The target, a DUF4258 domain-containing protein from Methanospirillum (possibly one domain of it), has this sequence: MTFAPEINQTSTHSGTGSTLELTEDKILKTFERIHILVDTRSIIFSAHARTRMFERGISSEDILPILSKGEIIETYDDDTPCPSFLMLGYIHDSVLHIVIAVCEDHIKIVTVYHPDNRWINDKMRR
The binder, a 63-residue miniprotein, began as: QEYYSFFSYARKLAKQFFRENPDDDDITVEDFYEYALANADDGEEFEFDEDQFDDLFYYYLEQ

This is the structural model for those sequences.
């Protein structure tokens, strides 16, 4: 069991220093919406996404805890049709990256993969 | 140091590809691969991660 707490302030790279408060507010609002949509099971898995998850040995049961308790490590506010987000989470012996689109009434799974050694600490690119 | 994920870069290329190819009835994931190779920044080396390219292609195709 690891405590991987977001509470521990590390020297994290913020995208824009002058808008840090707006970024934190946006992240908080995004999680509020994600929690609602997960609680109502308003999550869409396309046929392609389901096939790739099966091939990769990743189930929806693996993904749900990460949507609720994971960390947003990248934000794509200008994505279409809805803003999308890269999330980091851990399940047993595996690390996962999940990209989701967060719409008003549903979450759409874009991709789920295991980060490779191009990532430092699973969230920073070398 | 400036920090970019491979996924962020691949996503940028995918959005460019679909913007330049608005009639998506005739396009294939191989067209996207060829586009990415031709349009990657100088000095970028693509690791062979077709899975992420496939996921991006089909995600935007379904829009």
């Amino acid at each position: 069991m690891t405590f991987a707490p977001e509470i521990n302030q590390t020297s994290t790279h913020s995208g824009t220093g002058s808008t840090l408060e707006l970024t934190e507010d946006k992240i908080l609002k995004t999680f509020e919406r994600i929690h609602i949509l997960v609680d109502t099971r308003s999550i869409i898995f396309s046929a392609h996404a389901r096939t790739r998850m099966f091939e990769r040995g990743i189930s929806s049961e693996d993904i749900l805890p990460i949507l609720s308790k994971g960390e947003i490590i990248e934000t794509y506010d200008d994505d279409t049709p809805c803003p999308s987000f890269l999330m980091l989470g851990y399940i047993h012996d595996s690390v996962l990256h999940i990209v989701i689109a967060v719409c008003e009434d549903h979450i759409k799974i874009v991709t789920v993969y295991h980060p490779d050694n191009r990532w430092i600490n699973d969230k920073m690119r070398r | 140091q400036e920090y970019y994920s491979f996924f962020s870069y691949a996503r940028k290329l995918a959005k460019q590809f679909f913007r330049e190819n608005p009639d998506d009835d005739d396009i294939t994931v191989e067209d996207f691969y060829e586009y990415a190779l031709a349009n990657a920044d100088d000095g970028e080396e693509f690791e062979f991660d077709e899975d992420q390219f496939d996921d991006l292609f089909y995600y935007y195709l379904e829009q």

The target's binding site is mixed in character. Its helices offer His48, Arg52 and Arg56; its strands offer Glu74, Tyr76, Val99, Lys108, Val110, Thr111 and Tyr113; its loops add acidic Asp78 and Asp79, then Pro81, Arg118, Trp119, Arg125 and Arg126. The binder met this surface with an N-terminal loop, its first helix and its third helix. Structures and outcomes here were computed, not measured in a laboratory. The template is the best design so far, and each trial was compared with it.

Trial 1 placed methionine at Tyr3 and glutamine at Tyr4, both in the binder's N-terminal loop. Tyr3 had packed against target Met124 and Arg125, while Tyr4 had hydrogen-bonded to Arg125 through its backbone. With these mutations, the complex was predicted to be just as tightly bound, and the template was kept. Met3 still met Met124, and Gln4 only grazed Glu74 and Arg125. The loop's edge probably contributed little.

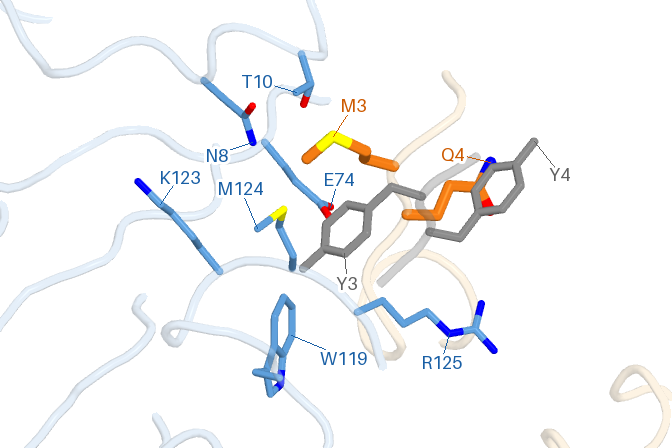
Methionine at Tyr3 and glutamine at Tyr4 (orange) over the old side chains (gray), near target Trp119, Met124 and Arg125 (blue). The close-ups each come from a single predicted structure, whose polar contacts are dashed; the text goes by what most predictions agree on, which may be fewer bonds.

Trial 2 placed histidine at Tyr59 and leucine at Glu62 on the binder's third helix. Tyr59 had packed on target Lys108 and Val110; Glu62 had lightly touched Ser46 and His48. The predicted verdict was strongly destabilizing, and the template stayed. The model settled on no reliable arrangement, so new contacts cannot be read. Histidine's smaller side chain may have filled the space over Lys108 and Val110 less well.

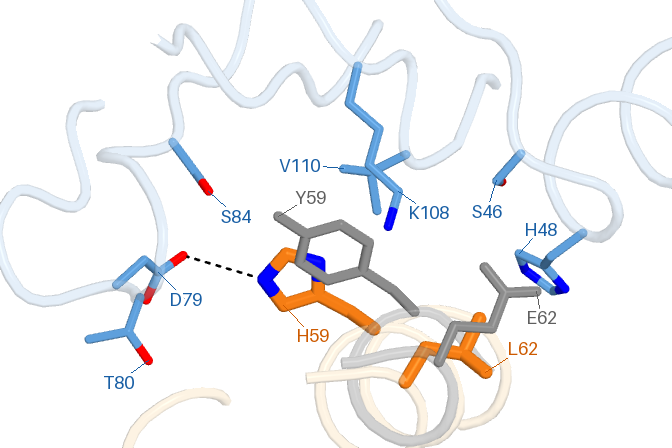
Histidine at Tyr59 and leucine at Glu62, near target His48, Lys108 and Val110.

Trial 3 combined arginine at Glu44, methionine at Gln52, glutamate at Asp55 and threonine at Tyr59. Glu44 had brushed target Arg125, and Gln52 had packed on Tyr113. Asp55 had hydrogen-bonded to His48 and Thr111 and formed salt bridges with Arg52 and Arg56. Tyr59 had covered Lys108 and Val110. Binding was evaluated for the four together, which were predicted to hurt it badly; the template was unchanged. The interface was again too uncertain to read. Threonine, like histidine, is smaller than tyrosine, but the blame cannot be divided.

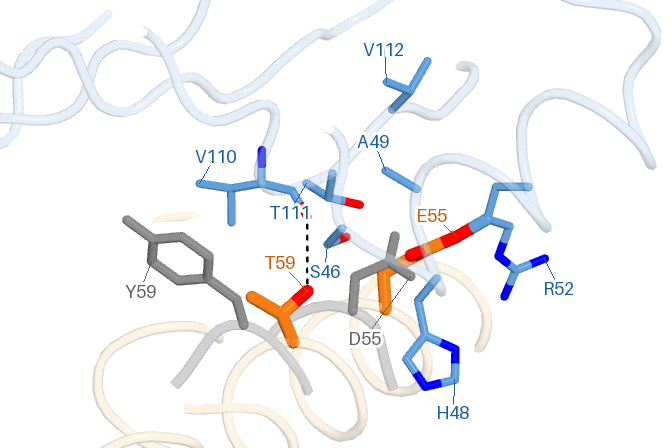
Glutamate at Asp55 and threonine at Tyr59, near target His48, Arg52, Val110 and Thr111.

Trial 4 placed asparagine at Tyr4 and glutamine at Tyr59. The first tyrosine had offered its backbone to target Arg125; the second had packed on Lys108 and Val110. With both mutations, the complex was predicted to be far more loosely bound, so the template remained. No dependable contacts emerged. Glutamine, polar and without a ring, may have been a poor cover for Val110.

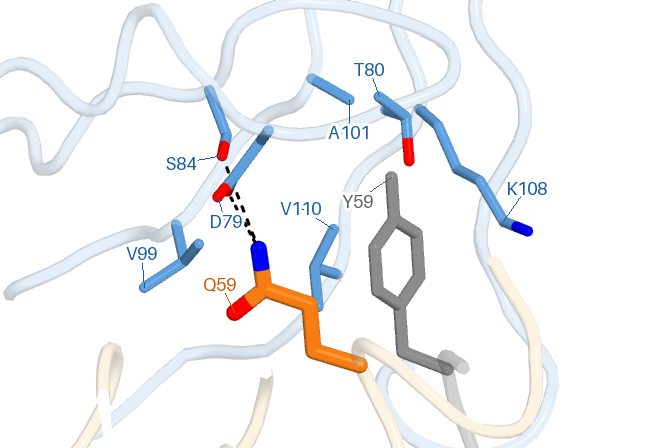
Glutamine at Tyr59, near target Lys108 and Val110.

Trial 5 brought tryptophan at Tyr3, valine at Ser5, aspartate at Phe7 and serine at Asp54. Tyr3 had packed on target Met124 and Arg125. Ser5 had hydrogen-bonded to Glu74 and touched Trp119. Phe7, on the first helix, had packed among Tyr76, Val99 and Thr111, and Asp54 had paired with Arg52. The variant was predicted to be destabilizing, and the template was retained. Its contacts were unresolved, but a charged aspartate probably suited Phe7's largely nonpolar surroundings poorly.

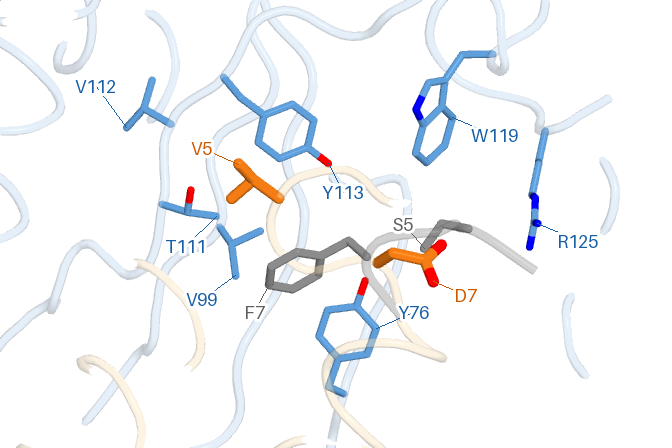
Valine at Ser5 and aspartate at Phe7, laid onto the earlier design's pose, near target Tyr76, Val99, Thr111 and Trp119.

Trial 6 placed glutamate at both Tyr3 and Phe6. Tyr3 had packed on target Met124 and Arg125, whereas Phe6 had only skimmed Arg118 and Arg125. Binding was evaluated for the pair, which was predicted neither to help nor to hurt; the template stood. Glu3 made no lasting contact. Glu6 hydrogen-bonded to and packed on Trp119, but lay near Asp116, whose like charge may have offset the gain.

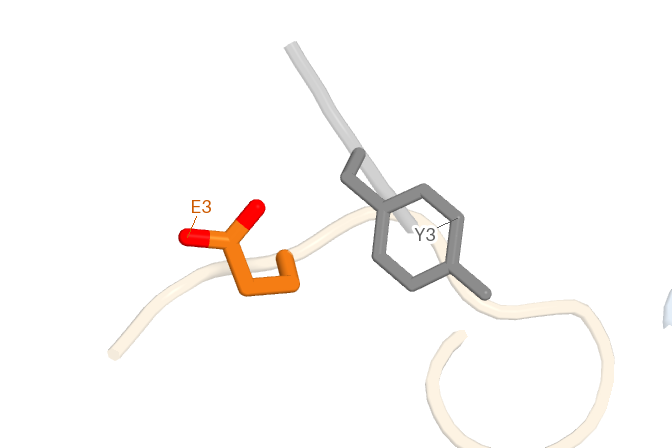
Glutamate at Tyr3, with the old binder laid onto the new pose and no target residue close enough to be drawn.

Trial 7 combined leucine at Arg11, tryptophan at Asp49, lysine at Gln52 and valine at Gln63. Arg11 had packed on target Tyr76 and formed salt bridges with Asp78 and Asp79. Asp49 had just reached Arg118, Gln52 had packed on Tyr113, and Gln63 had rested on Pro81. With this set, the complex was predicted to be more loosely bound, and the template held. New contacts could not be assigned. Leucine cannot pair with the two aspartates, a likely part of the loss.

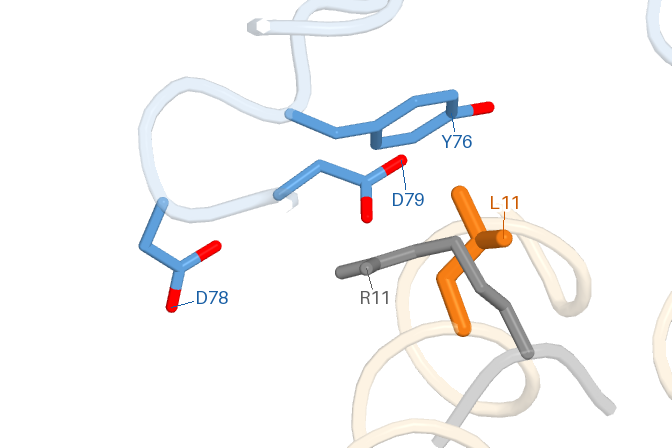
Leucine at Arg11, near target Tyr76, Asp78 and Asp79.

Trial 8 placed tyrosine at Phe7 and isoleucine at Gln52. Phe7 had packed on target Tyr76, Val99 and Thr111, and Gln52 on Tyr113. The predicted verdict was stabilizing, and both mutations entered the template. Tyr7 kept its predecessor's contacts and added Tyr113, which Ile52 also still touched. Some contacts made by Tyr3, Lys15 and Asp51 disappeared. Keeping an aromatic ring at position 7 while extending its reach may have helped, though the two mutations were not separated.

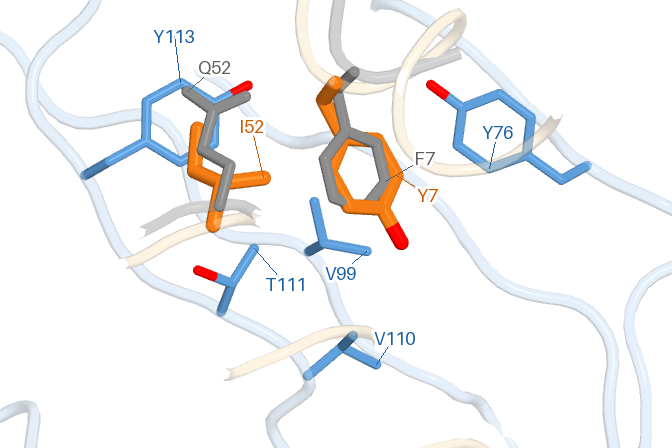
Tyrosine at Phe7 and isoleucine at Gln52, near target Tyr76, Val99, Thr111 and Tyr113.

Trial 9 placed glutamine at Glu2 and serine at Gln63, near the binder's two ends. Glu2 had lightly touched target Arg126, and Gln63 had packed on Pro81. Binding was evaluated for both, which were predicted to make no real difference, so the template did not change. Gln2 had no stable partner, while Ser63 still met Pro81. Evidently a small side chain could preserve that contact.

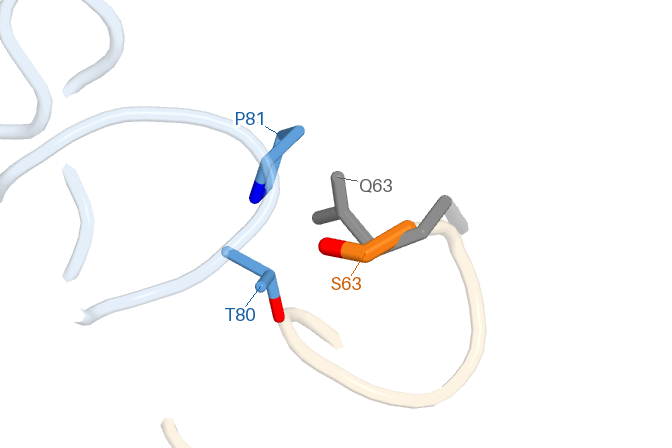
Serine at Gln63, near target Thr80 and Pro81.

Trial 10 placed lysine at Ser5 and arginine at Tyr60. Ser5 had hydrogen-bonded to target Glu74; Tyr60 had hydrogen-bonded to and packed on Asp79. With these mutations, the complex was predicted to be more loosely bound, and the template was kept. Arg60 formed a salt bridge with Asp79, but Lys5 found no steady partner. The binder shifted, Lys15 exchanged Asp79 for Asp78, and Asp51 packed on Arg52. The contacts do not fully explain the decline.

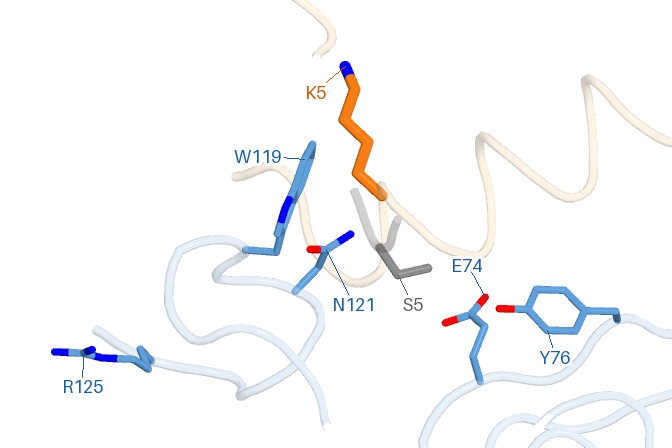
Lysine at Ser5, near target Glu74, Tyr76, Trp119 and Arg125.

Trial 11 combined aspartate at Glu2, arginine at Tyr4, valine at Ile52 and tyrosine at Asp55. Glu2 and Tyr4 had made only light contact with target Arg126, and Tyr4 also with Arg125. Ile52 had packed on Tyr113. Asp55 had hydrogen-bonded to His48 and Thr111 and paired with Arg56. The variant was predicted to be strongly destabilizing; the template survived intact. No clear interface formed. Tyrosine at 55 removed a negative charge facing Arg56, a plausible contributor.

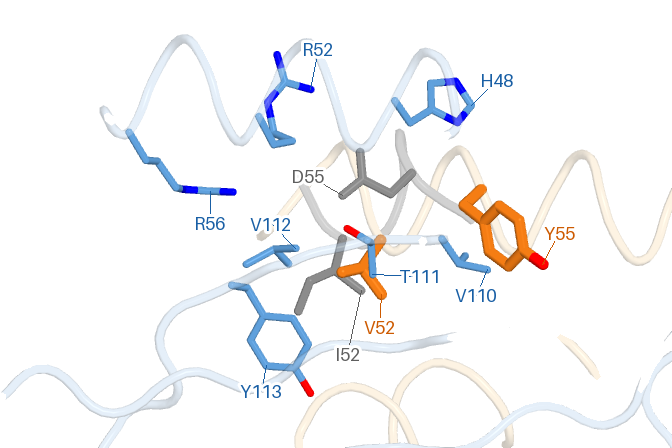
Tyrosine at Asp55 and valine at Ile52, near target His48, Arg56, Thr111 and Tyr113.

Trial 12 combined lysine at Ser5, tryptophan at Tyr7, tryptophan at Asp51 and tyrosine at Asp54. Ser5 had bonded to target Glu74, and Tyr7 had packed among Tyr76, Val99, Thr111 and Tyr113. Asp51 had paired with Arg56, and Asp54 with Arg52. Binding was evaluated for all four, which were predicted to hurt it severely, leaving the template in place. The contacts were indeterminate. Losing two acids opposite arginines probably mattered.

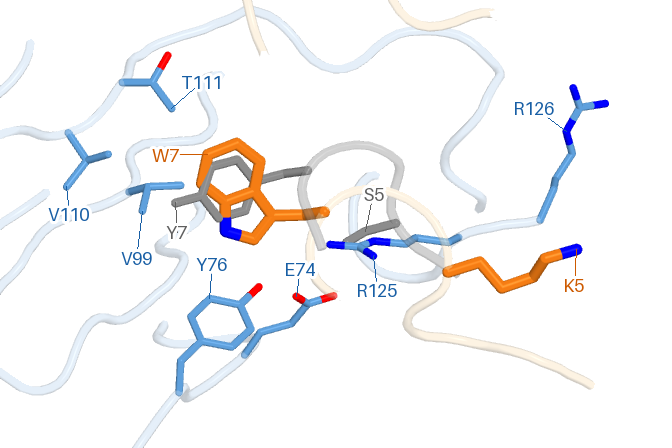
Tryptophan at Tyr7 and lysine at Ser5, near target Glu74, Tyr76, Val99 and Thr111.

Trial 13 placed isoleucine at Phe6 and leucine at Lys15 on the first helix. Phe6 had lacked a steady target contact; Lys15 had formed a salt bridge with target Asp79. With both mutations, the complex was predicted to be more tightly bound, and they joined the template. Ile6 packed on Arg118 and Trp119, while Leu15 merely skirted Asp79 and Thr80. Tyr7 gained Trp119 but lost Tyr113, Tyr60 no longer packed on Asp79, and Phe48's backbone and Asp49 both engaged Arg118. New nonpolar contact at Trp119 may have outweighed the lost salt bridge.

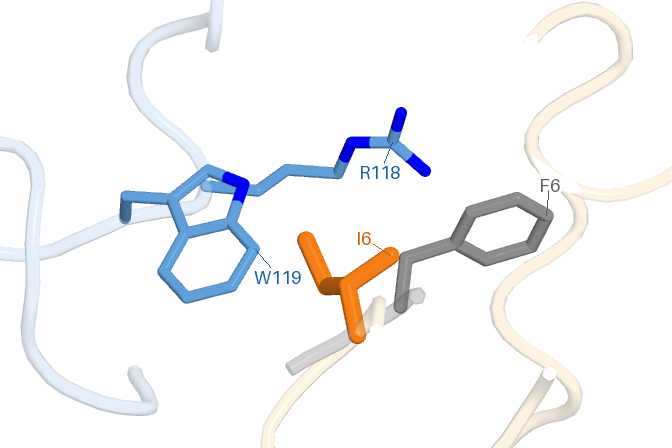
Isoleucine at Phe6, near target Arg118 and Trp119.

Trial 14 placed histidine at Tyr4 and phenylalanine at Leu56. Tyr4's backbone had bonded to target Arg125, and Leu56 had lightly touched Val110. The predicted verdict was strongly destabilizing, and the template persisted. His4 bonded to Glu74, and Phe56 packed on Val110 and Thr111, but the binder moved. Ser5 lost Glu74, and Tyr7 left Tyr76 and Val99, though it regained Tyr113. Arg19 and Tyr60 also gained contacts, with Asp78 and Asp79 respectively. Phe56's added bulk may have forced the shift.

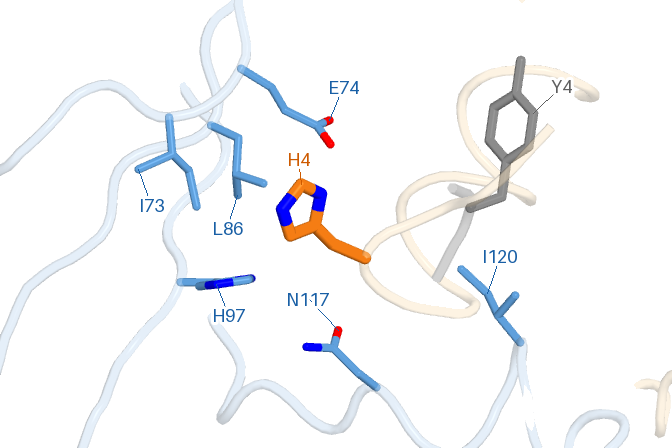
Histidine at Tyr4, with the old binder laid onto the new pose, near target Glu74 and Leu86.

Trial 15 combined arginine at Tyr3, phenylalanine at Tyr4, glutamate at Asp49 and glutamate at Gln63. Tyr3 had packed on target His13, and Tyr4's backbone had bonded to Arg125. Asp49 had paired with Arg118 despite nearby Asp116, and Gln63 had met Pro81. Binding was evaluated for the set, which was predicted to hurt it greatly; the template endured. Arg3 barely reached Glu74, Phe4 packed on Arg125, Glu63 kept Pro81, and Glu49 held nothing. As the binder shifted, Ser5's backbone bonded to Glu74, but Tyr7 lost Trp119 and Phe48 lost Arg118. The missing charge pair at Arg118 likely contributed.

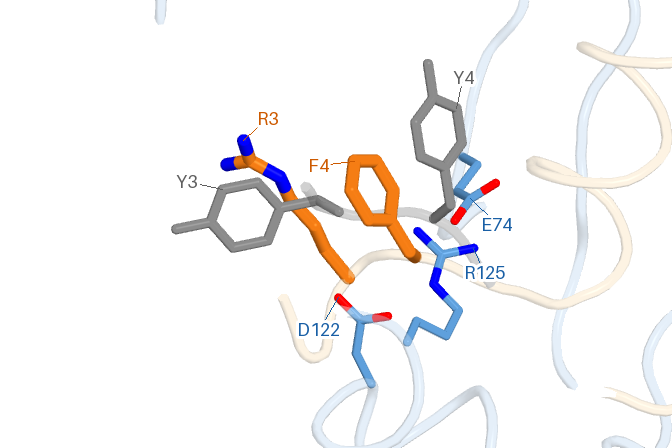
Phenylalanine at Tyr4 and arginine at Tyr3, with the old binder laid onto the new pose, near target Glu74 and Arg125.

Trial 16 combined phenylalanine at Tyr3, asparagine at Glu47, glutamate at Asp54 and glutamate at Tyr58. Tyr3 had packed on target His13, Glu47 had brushed Arg118, Asp54 had paired with Arg52, and Tyr58 had packed on His48. With these mutations, the complex was predicted to be more tightly bound, and all four were carried forward. Phe3 and Ser5 packed on Arg125. Asn47 packed on Arg126 and bonded to Arg118 through its backbone. Glu54 kept the Arg52 salt bridge and also touched His48, as Glu58 did. A longer acid at 54 may have helped, but no mutation was isolated.

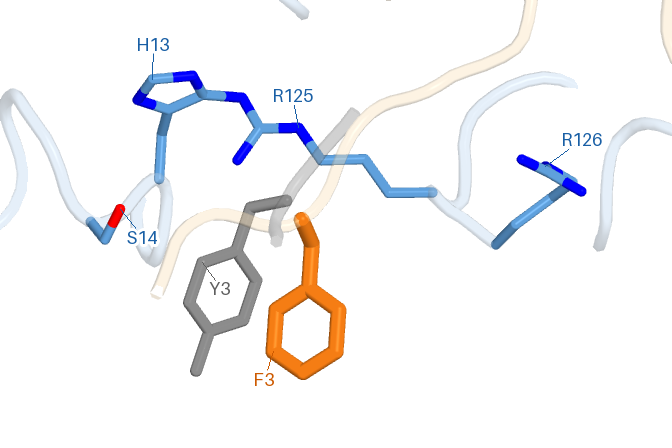
Phenylalanine at Tyr3, near target His13, Arg125 and Arg126.

Trial 17 placed methionine at Tyr4 and glycine at Phe46. Tyr4 had grazed target Arg126, and Phe46's backbone had bonded to Arg118. The variant was predicted to be neutral for binding, and the template was not replaced. Met4 grazed Arg125, Gly46 kept the backbone bond, and Ser5 lost its packing on Arg125. Because position 46 bonded through its backbone, its side chain was probably dispensable.

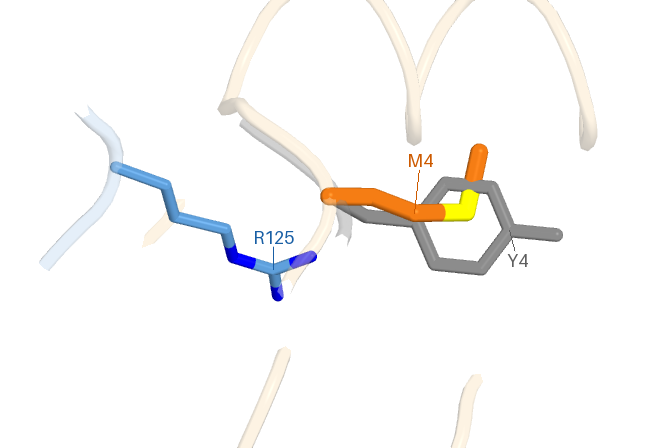
Methionine at Tyr4, near target Arg125.

The overall best was therefore the design from trial 16, predicted to bind far better than the starting one: QEFYSIYSYARKLALQFFRENPDDDDITVEDFYEYALANADDGEEFNFDEDIFEDLFEYYLEQ

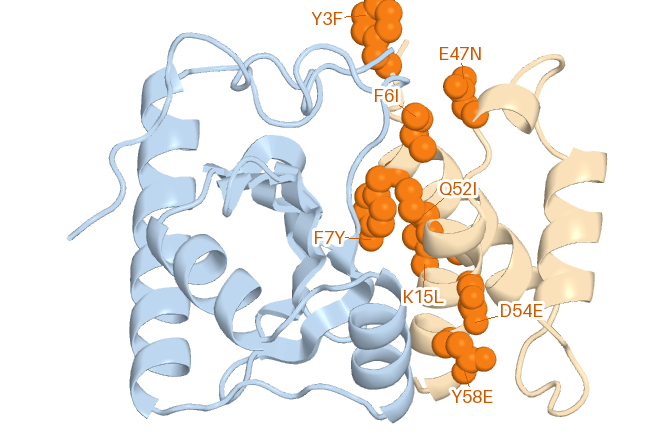
The whole final complex, with the target in pale blue, the binder in pale orange and the side chains that differ from the start as orange spheres.

What did this target want from a binder? The predictions favored acids on the third helix facing His48, Arg52 and Arg56. Asp51 and Asp55 were kept, and position 54 accepted aspartate or glutamate; variants that lost any of these acids did worse, always in company with other mutations. Even the longer glutamate at 55 appeared only in a failing group. Asp49 similarly paired with Arg118.

On the first helix, position 7 favored a tyrosine against Tyr76, Val99 and Trp119, and position 6 a nonpolar isoleucine against Trp119. Arg11 answered Asp79. On the third helix, Tyr59 deserved caution: histidine, threonine and glutamine there all accompanied large predicted losses. Ile52 suited Tyr113, and Ser5 was best left to bond with Glu74. Positions 2, 46 and 63 looked more forgiving, as did position 4 toward glutamine or methionine.

The predictions therefore favored matching acids to the arginines, keeping nonpolar and aromatic side chains over Tyr76, Val99 and Trp119, and avoiding charge at position 7 or smaller side chains at 59. Because every trial joined several mutations, these remain tendencies rather than proven single effects.